# Mutating a minibinder against VIP36

The target is the L-type lectin-like domain of mouse vesicular integral-membrane protein VIP36.

Target sequence: EHLKREHSLIKPYQGVGSSSMPLWDFQGSTMLTSQYVRLTPDERSKEGSIWNHQPCFLKDWEMHVHFKVHGTGKKNLHGDGIALWYTRDRLVPGPVFGSKDNFHGLAIFLDTYPNDETTERVFPYISVMVNNGSLSYDHSKDGRWSELAGCTADFRNRDHDTFLAVRYSRGRLTVMTDLEDKNEWKNCIDITGVRLPTGYYFGASAGTGDLSDNHDIISIKLFQL

Starting minibinder: MAKALRRILILSQKAHHESRRLAKQAEENGVISEEEKDDFFDIVFDFKEDVQKIAREEERRLQ

Here is the predicted structure of the unmutated complex.
Amino acid sequence: EHLKREHSLIKPYQGVGSSSMPLWDFQGSTMLTSQYVRLTPDERSKEGSIWNHQPCFLKDWEMHVHFKVHGTGKKNLHGDGIALWYTRDRLVPGPVFGSKDNFHGLAIFLDTYPNDETTERVFPYISVMVNNGSLSYDHSKDGRWSELAGCTADFRNRDHDTFLAVRYSRGRLTVMTDLEDKNEWKNCIDITGVRLPTGYYFGASAGTGDLSDNHDIISIKLFQL
Amino acid sequence: MAKALRRILILSQKAHHESRRLAKQAEENGVISEEEKDDFFDIVFDFKEDVQKIAREEERRLQ
């Protein structure tokens, strides 16, 4: 495995004389601190994203995300969550966790609140969507009809670090979590038949509406496999 | 066992949703005040969080 700095988000995050970091652009409510990137504060009606400058031409890769989703929950409950992207388009705000709908590529949704009152899905929930532009994400159904796979994952308000790994190799997509302070990966999603073009962009976004949380990215490390 | 804990987690989510919806309706119909509605919201949120915390702790212990 080989770390690709050009596709990684590693502190320190305040760039010299720039509103963007050397390798990443950001927009919306995204705020940089020395230690993390806050995509949204725990406030209503915010959206923010951070997007890699360069398209990724690696055929096989693994992305490790150190993140934190947290808030009190009493004022505005908790929502919506973080989306991780590998998509053709970048820096387009919209209704899907702060980014555009009808995207081309891969989305991983770290979803904190059930908007579908009839759901049998236990939240928080991690889901995968692969799209060629033809599918819409239906937030009112928590993306159930467009979901390729998912797992229940207790990633919110933890008293320790939380991590996600996304591995794509030869049409196999694997999502793993480290949520229990054990420094070990737990399988969440493992599927085959996923075809992703090279030349798409990595990104992370979050959005809030009536529901809110702090949505933080501490680091993104991208590895060539 | 894991089936029962998962059902408890789902039921707490649904009870939260149902209670909020009904409290909103009661407030809109004049049966309760806005302050009483907000009190119900706080109570059902705390209930959901407490139930889910216990159920998740037990689920982790059993795995």
């Amino acid at each position: 495995e080989h770390l690709k700095r050009e596709h990684s988000l590693i502190k320190p995050y305040q760039g010299v004389g720039s509103s963007s970091m050397p390798l990443w652009d950001f927009q919306g409510s995204t705020m940089l601190t020395s230690q993390y990137v806050r995509l949204t504060p725990d406030e209503r009606s915010k959206e923010g994203s951070i997007w890699n400058h360069q398209p990724c031409f690696l055929k096989d890769w693994e992305m490790h995300v150190h993140f934190k989703v947290h808030g009190t929950g009493k004022k505005n409950l908790h929502g919506d969550g973080i989306a991780l992207w590998y998509t053709r388009d970048r820096l387009v705000p919209g209704p899907v966790f702060g980014s555009k709908d009808n995207f081309h590529g891969l989305a991983i949704f770290l979803d904190t609140y059930p908007n579908d009152e009839t759901t049998e899905r236990v939240f928080p929930y991690i889901s995968v969507m692969v799209n060629n532009g033809s599918l819409s994400y239906d937030h009112s159904k928590d993306g159930r009809w467009s979901e390729l796979a998912g797992c229940t994952a207790d990633f919110r308000n933890r008293d320790h670090d939380t991590f996600l790994a996304v591995r794509y190799s030869r049409g196999r997509l694997t999502v793993m979590t480290d949520l229990e302070d054990k420094n070990e990966w737990k399988n969440c999603i493992d599927i085959t038949g996923v075809r992703l073009p090279t030349g798409y962009y990595f990104g992370a976004s979050a959005g809030t509406g009536d529901l809110s949380d702090n949505h933080d990215i501490i680091s993104i490390k991208l590895f060539q496999l | 066992m894991a089936k029962a804990l998962r059902r408890i987690l789902i039921l707490s989510q649904k009870a939260h949703h149902e209670s909020r919806r009904l409290a909103k309706q009661a407030e809109e119909n004049g049966v309760i005040s806005e302050e009483e509605k907000d009190d119900f919201f706080d109570i059902v949120f705390d209930f959901k969080e407490d139930v889910q915390k216990i159920a998740r702790e037990e689920e982790r212990r059993l795995q």

All structures and binding effects described here come from computational prediction, and none has been measured.

## Along the binder's first helix

Problem: What does K to A at position 3, near the start of helix 1, do to the starting design, our first parent?

Solution: Predicted stability is essentially unchanged, so the parent stays. Neither lysine nor alanine makes a lasting contact with the target, which probably explains why shortening this side chain matters so little.

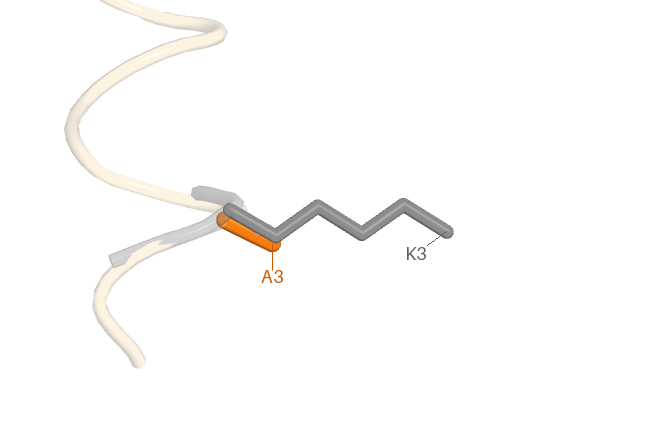
K to A at position 3, with no target residue near enough to draw; close-ups show old side chains in gray, new ones in orange and target residues in blue. Only one of the repeated predictions is pictured each time, with dashes for its possible hydrogen bonds; the text follows the consensus of the predictions, so the two can differ.

Problem: How does a candidate fare with Q to K at position 13 and H to Y at position 16, both in helix 1?

Solution: The pair is predicted to destabilize the complex and is dropped. In the parent, Q13 hydrogen-bonds to the backbone of target R121 and F123, while H16 rests against target Y113 and hydrogen-bonds to it. Lysine cannot both donate and accept hydrogen bonds as glutamine does, and tyrosine needs more room than histidine. Either could matter, but the candidate cannot be placed reliably.

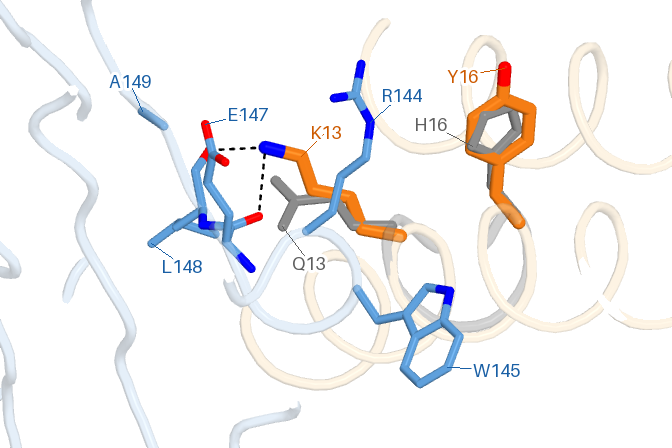
Q to K at position 13 and H to Y at position 16, with the parent overlaid on the new pose near target R144, W145 and E147.

Problem: What about K to H at position 14 with H to M at position 17, on the same helix?

Solution: The modelled complex is about as stable as before, and neither mutation is kept. Position 14 trades a salt bridge with target E120 for hydrogen bonds to the backbone of E117 and T119. Position 17 loses its hydrogen bond to the backbone of target P114 but lies along P114 through E117. The gains and losses may cancel.

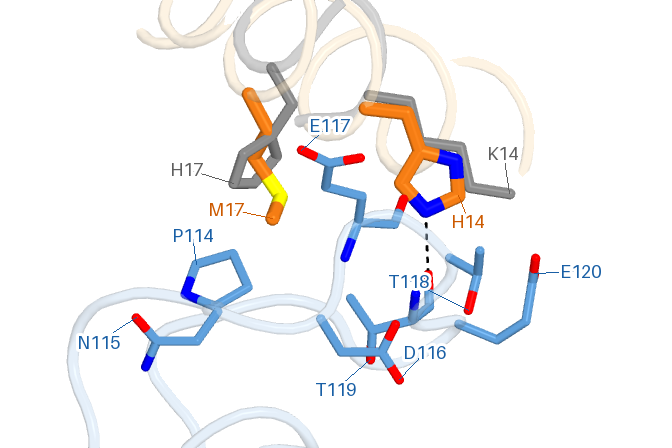
K to H at position 14 and H to M at position 17, beside target P114 through E120.

## Polar contacts across both helices

Problem: What happens with Q to Y at position 13 in helix 1, plus D to Q at position 46 in helix 2?

Solution: Together they are predicted to destabilize the complex, so the parent stands. A bulky ring replaces the glutamine that bonds to the target backbone, and a neutral amide replaces the aspartate that pairs with target K74. The new pose is uncertain, and neither mutation can be blamed alone.

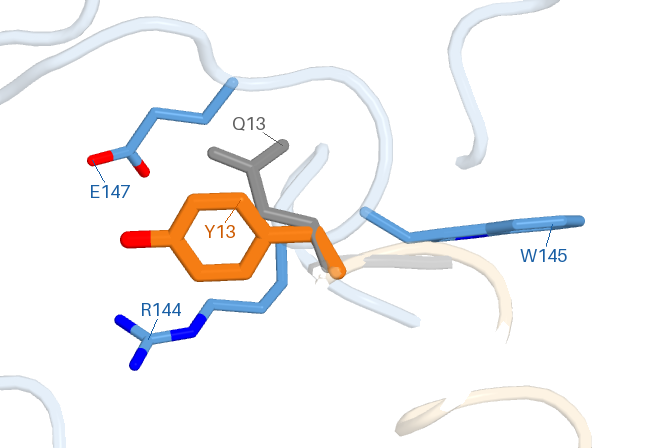
Q to Y at position 13, with the parent overlaid on the new pose near target R144, W145 and E147.

Problem: Does R to K at position 60, near the end of helix 2, make a difference?

Solution: Hardly any is predicted, and arginine stays. R60 forms salt bridges with target D154 and E180 but also sits near the positive R158. Lysine only grazes E180. That it does about as well suggests these particular bridges are dispensable, at least while the charge remains positive.

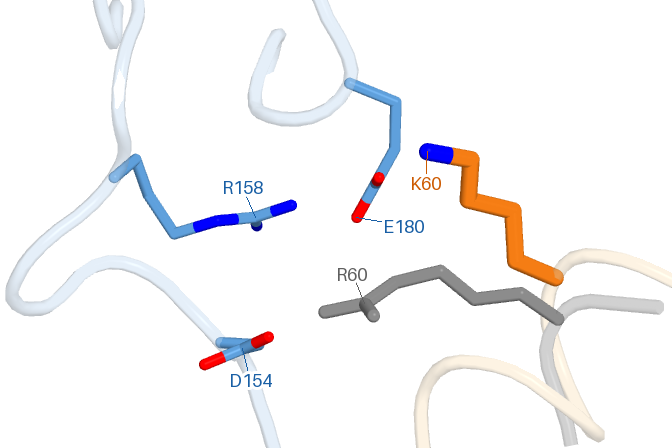
R to K at position 60, with target D154, R158 and E180.

Problem: What follows from R to Q at position 21, in helix 1?

Solution: Predicted stability holds roughly level, and the mutation is not adopted. R21 only brushes target E117, so there may be little to lose. The candidate's pose is unreliable, however, which leaves glutamine's contacts unknown.

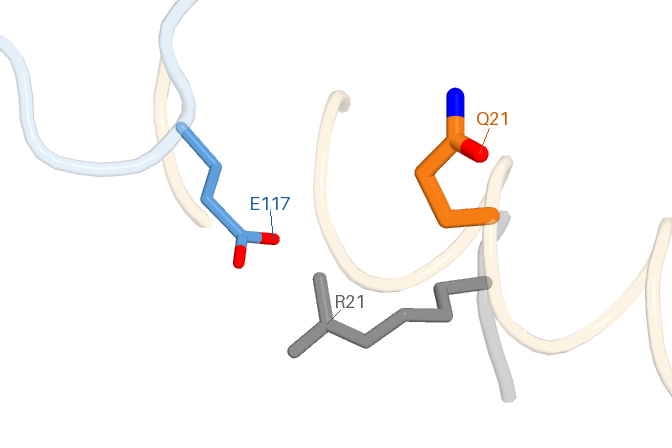
R to Q at position 21, beside target E117.

Problem: How does the complex respond to R to E at position 60, in helix 2?

Solution: This reversal is predicted to destabilize it and is discarded. No trustworthy pose emerges, but glutamate would bring negative charge to arginine's former partners, target D154 and E180. Repulsion would explain why lysine is tolerated here and glutamate is not.

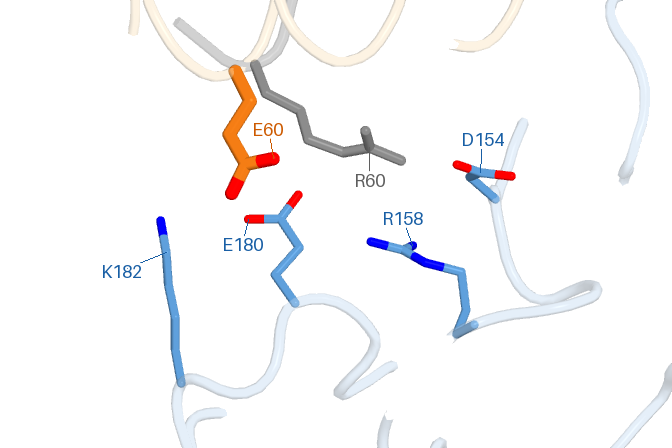
R to E at position 60, with target D154, R158, E180 and K182.

## Around target Y113, H78 and P124

Problem: What comes of pairing H to Y at position 17 in helix 1 with R to G at position 56 in helix 2?

Solution: The prediction is a destabilized complex, and the parent is retained. H17 and R56 hydrogen-bond to the target backbone at P114 and F123, respectively. Tyrosine might crowd the first site, while glycine removes a side chain from the second and tends to loosen helices. With two mutations and an uncertain pose, the cause stays open.

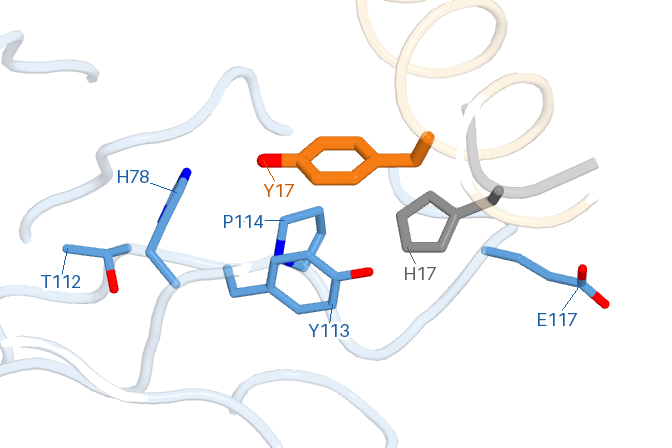
H to Y at position 17, with target H78, Y113, P114 and E117.

Problem: And H to P at position 17, within helix 1?

Solution: Predicted stability barely moves, so histidine remains. Proline touches target E117 but gives up histidine's contacts with P114. It usually strains a helix too, though new salt bridges from binder R20 and K24 to target D210 may compensate.

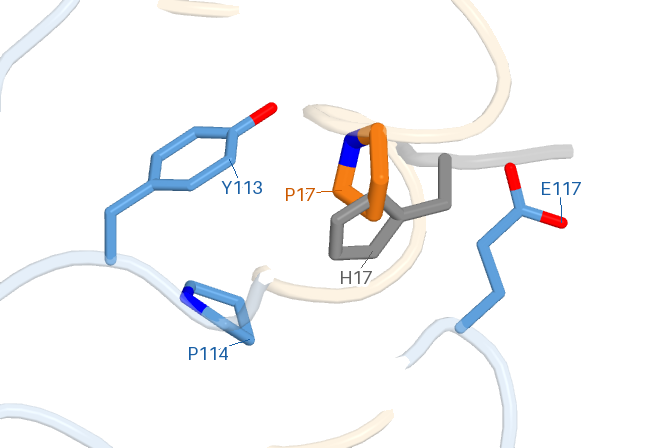
H to P at position 17, with target Y113, P114 and E117.

Problem: What is the effect of K to L at position 48, in helix 2?

Solution: Leucine is predicted to destabilize the complex and is left behind. K48 hydrogen-bonds to target H78, which leucine's side chain cannot do. It may offer nothing in exchange, although the pose is too doubtful to tell.

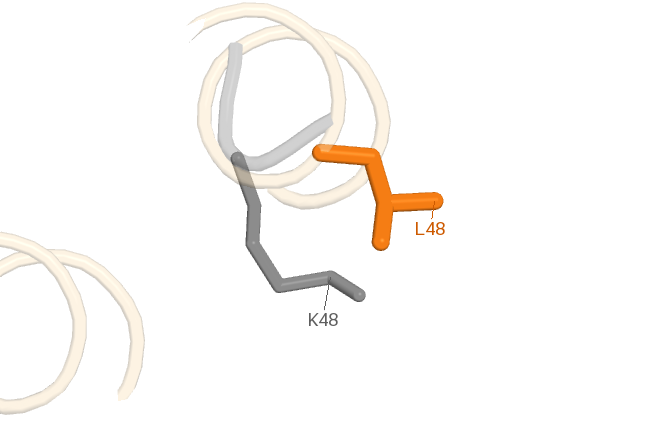
K to L at position 48, with the parent overlaid on the new pose and no target residue near enough to draw.

Problem: How does R to F at position 56, further along helix 2, fare?

Solution: It is predicted to stabilize the complex slightly, and this candidate becomes the parent. Arginine's hydrogen bond to the backbone of target F123 disappears, but the ring keeps the contact with D154 and adds P124 and T152. Proline and threonine offer nonpolar surface, and covering it plausibly outweighs the lost bond.

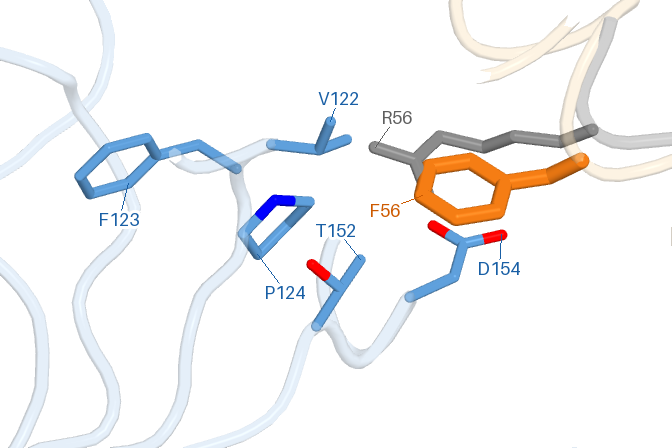
R to F at position 56, with target F123, P124, T152 and D154.

Problem: With F56 in place, what does H to L at position 17 do in helix 1?

Solution: Leucine is predicted to stabilize the complex by a large margin and is carried forward. It gives up the hydrogen bond to target P114, still sits against P114 and E117, and now reaches Y113. A compact hydrophobic side chain seems to suit the tyrosine and proline rings. Neither methionine nor proline picked up Y113 in earlier candidates, so shape probably matters alongside hydrophobicity.

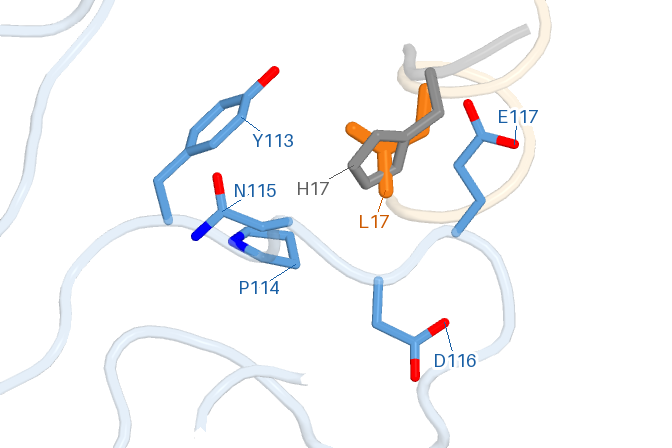
H to L at position 17, beside target Y113 through E117.

## The target's K74 to H78 loop and its neighbours

Problem: What does F to H at position 45, in helix 2, change?

Solution: The predicted effect is about neutral, and the parent keeps phenylalanine. F45 lies against target K74, L77 and H78, whereas histidine meets G73 and L77. New contacts elsewhere, binder F41 with target L77 and binder K24 with target D210, may make up the difference.

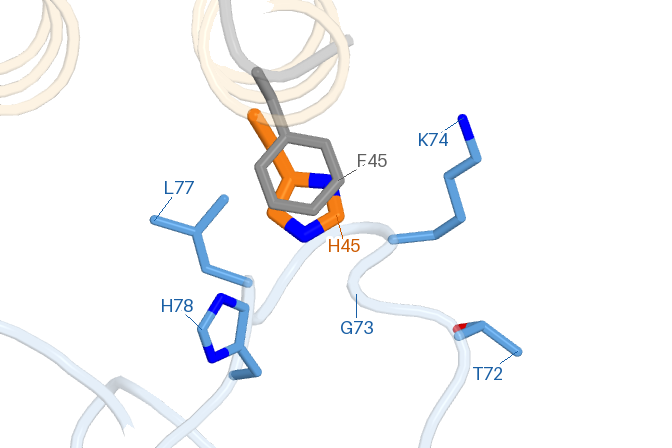
F to H at position 45, with target G73, K74, L77 and H78.

Problem: What about K to Y at position 48, one helical turn away?

Solution: A slight stabilization is predicted, making this the new parent. The hydrogen bond to target H78 is lost, and tyrosine only skims P114 and F123. Its long, polar-tipped ring may suit the site better than leucine does, but such light contacts do not really explain the gain.

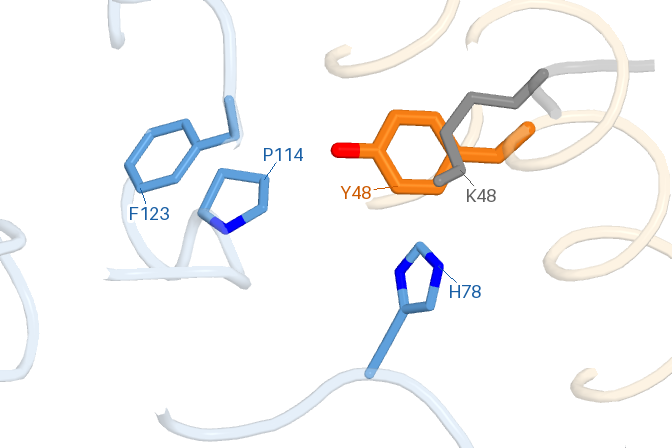
K to Y at position 48, with target H78, P114 and F123.

Problem: How do L to I at position 17 in helix 1 and F to N at position 45 in helix 2 work together?

Solution: They are predicted to stabilize the complex, and both are kept. Isoleucine retains leucine's contacts with target Y113, P114 and E117. F45, which in this parent merely brushes target L211, gives way to an asparagine that hydrogen-bonds to the backbone of K74 and rests on L77. Binder R20 also gains a hydrogen bond to the backbone of target K75, and binder K24 a salt bridge with target D210. These polar contacts may help, but neither mutation is tested alone.

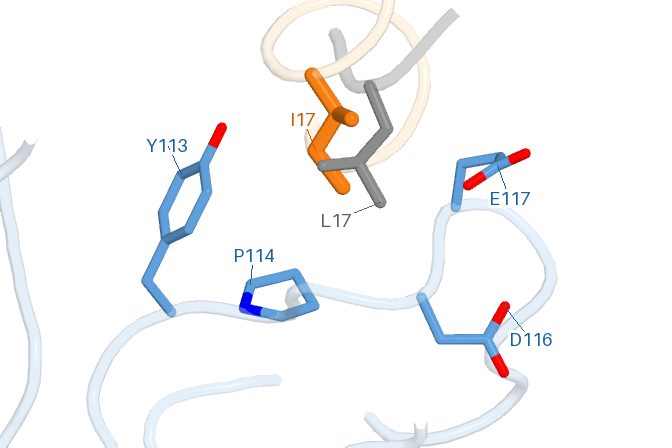
L to I at position 17, with target Y113, P114, D116 and E117.

## The whole interface

That last candidate is the best overall. It carries I17, N45, Y48 and F56, and is predicted to form a far more stable complex than the starting design, with a confidently modelled interface.

Final sequence: MAKALRRILILSQKAHIESRRLAKQAEENGVISEEEKDDFFDIVNDFYEDVQKIAFEEERRLQ

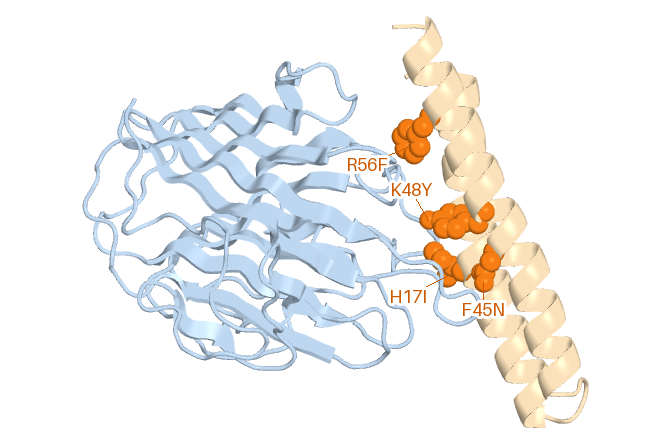
The final complex, with the target pale blue, the binder pale orange and side chains that differ from the start as orange spheres.

The predictions most clearly favor a branched hydrophobic residue at binder position 17, leucine or isoleucine, against target Y113 and P114. Smaller gains come from phenylalanine at 56, over target P124 and T152, and tyrosine at 48, which in the final model lies against target H78 and Y113. Asparagine at 45 suits the target's K74 backbone, at least alongside I17.

Around these, the favored design keeps its polar residues: Q13 bonding to the backbone of target R121 and F123, H16 on target Y113, D46 opposite target K74, R20 and K24 opposite target D210, and a positive side chain at 60 near target D154 and E180.

The predictions argue against glutamate at 60 and leucine at 48. More tentatively, since the evidence comes from paired mutations, they also discourage replacing Q13 or combining tyrosine at 17 with glycine at 56.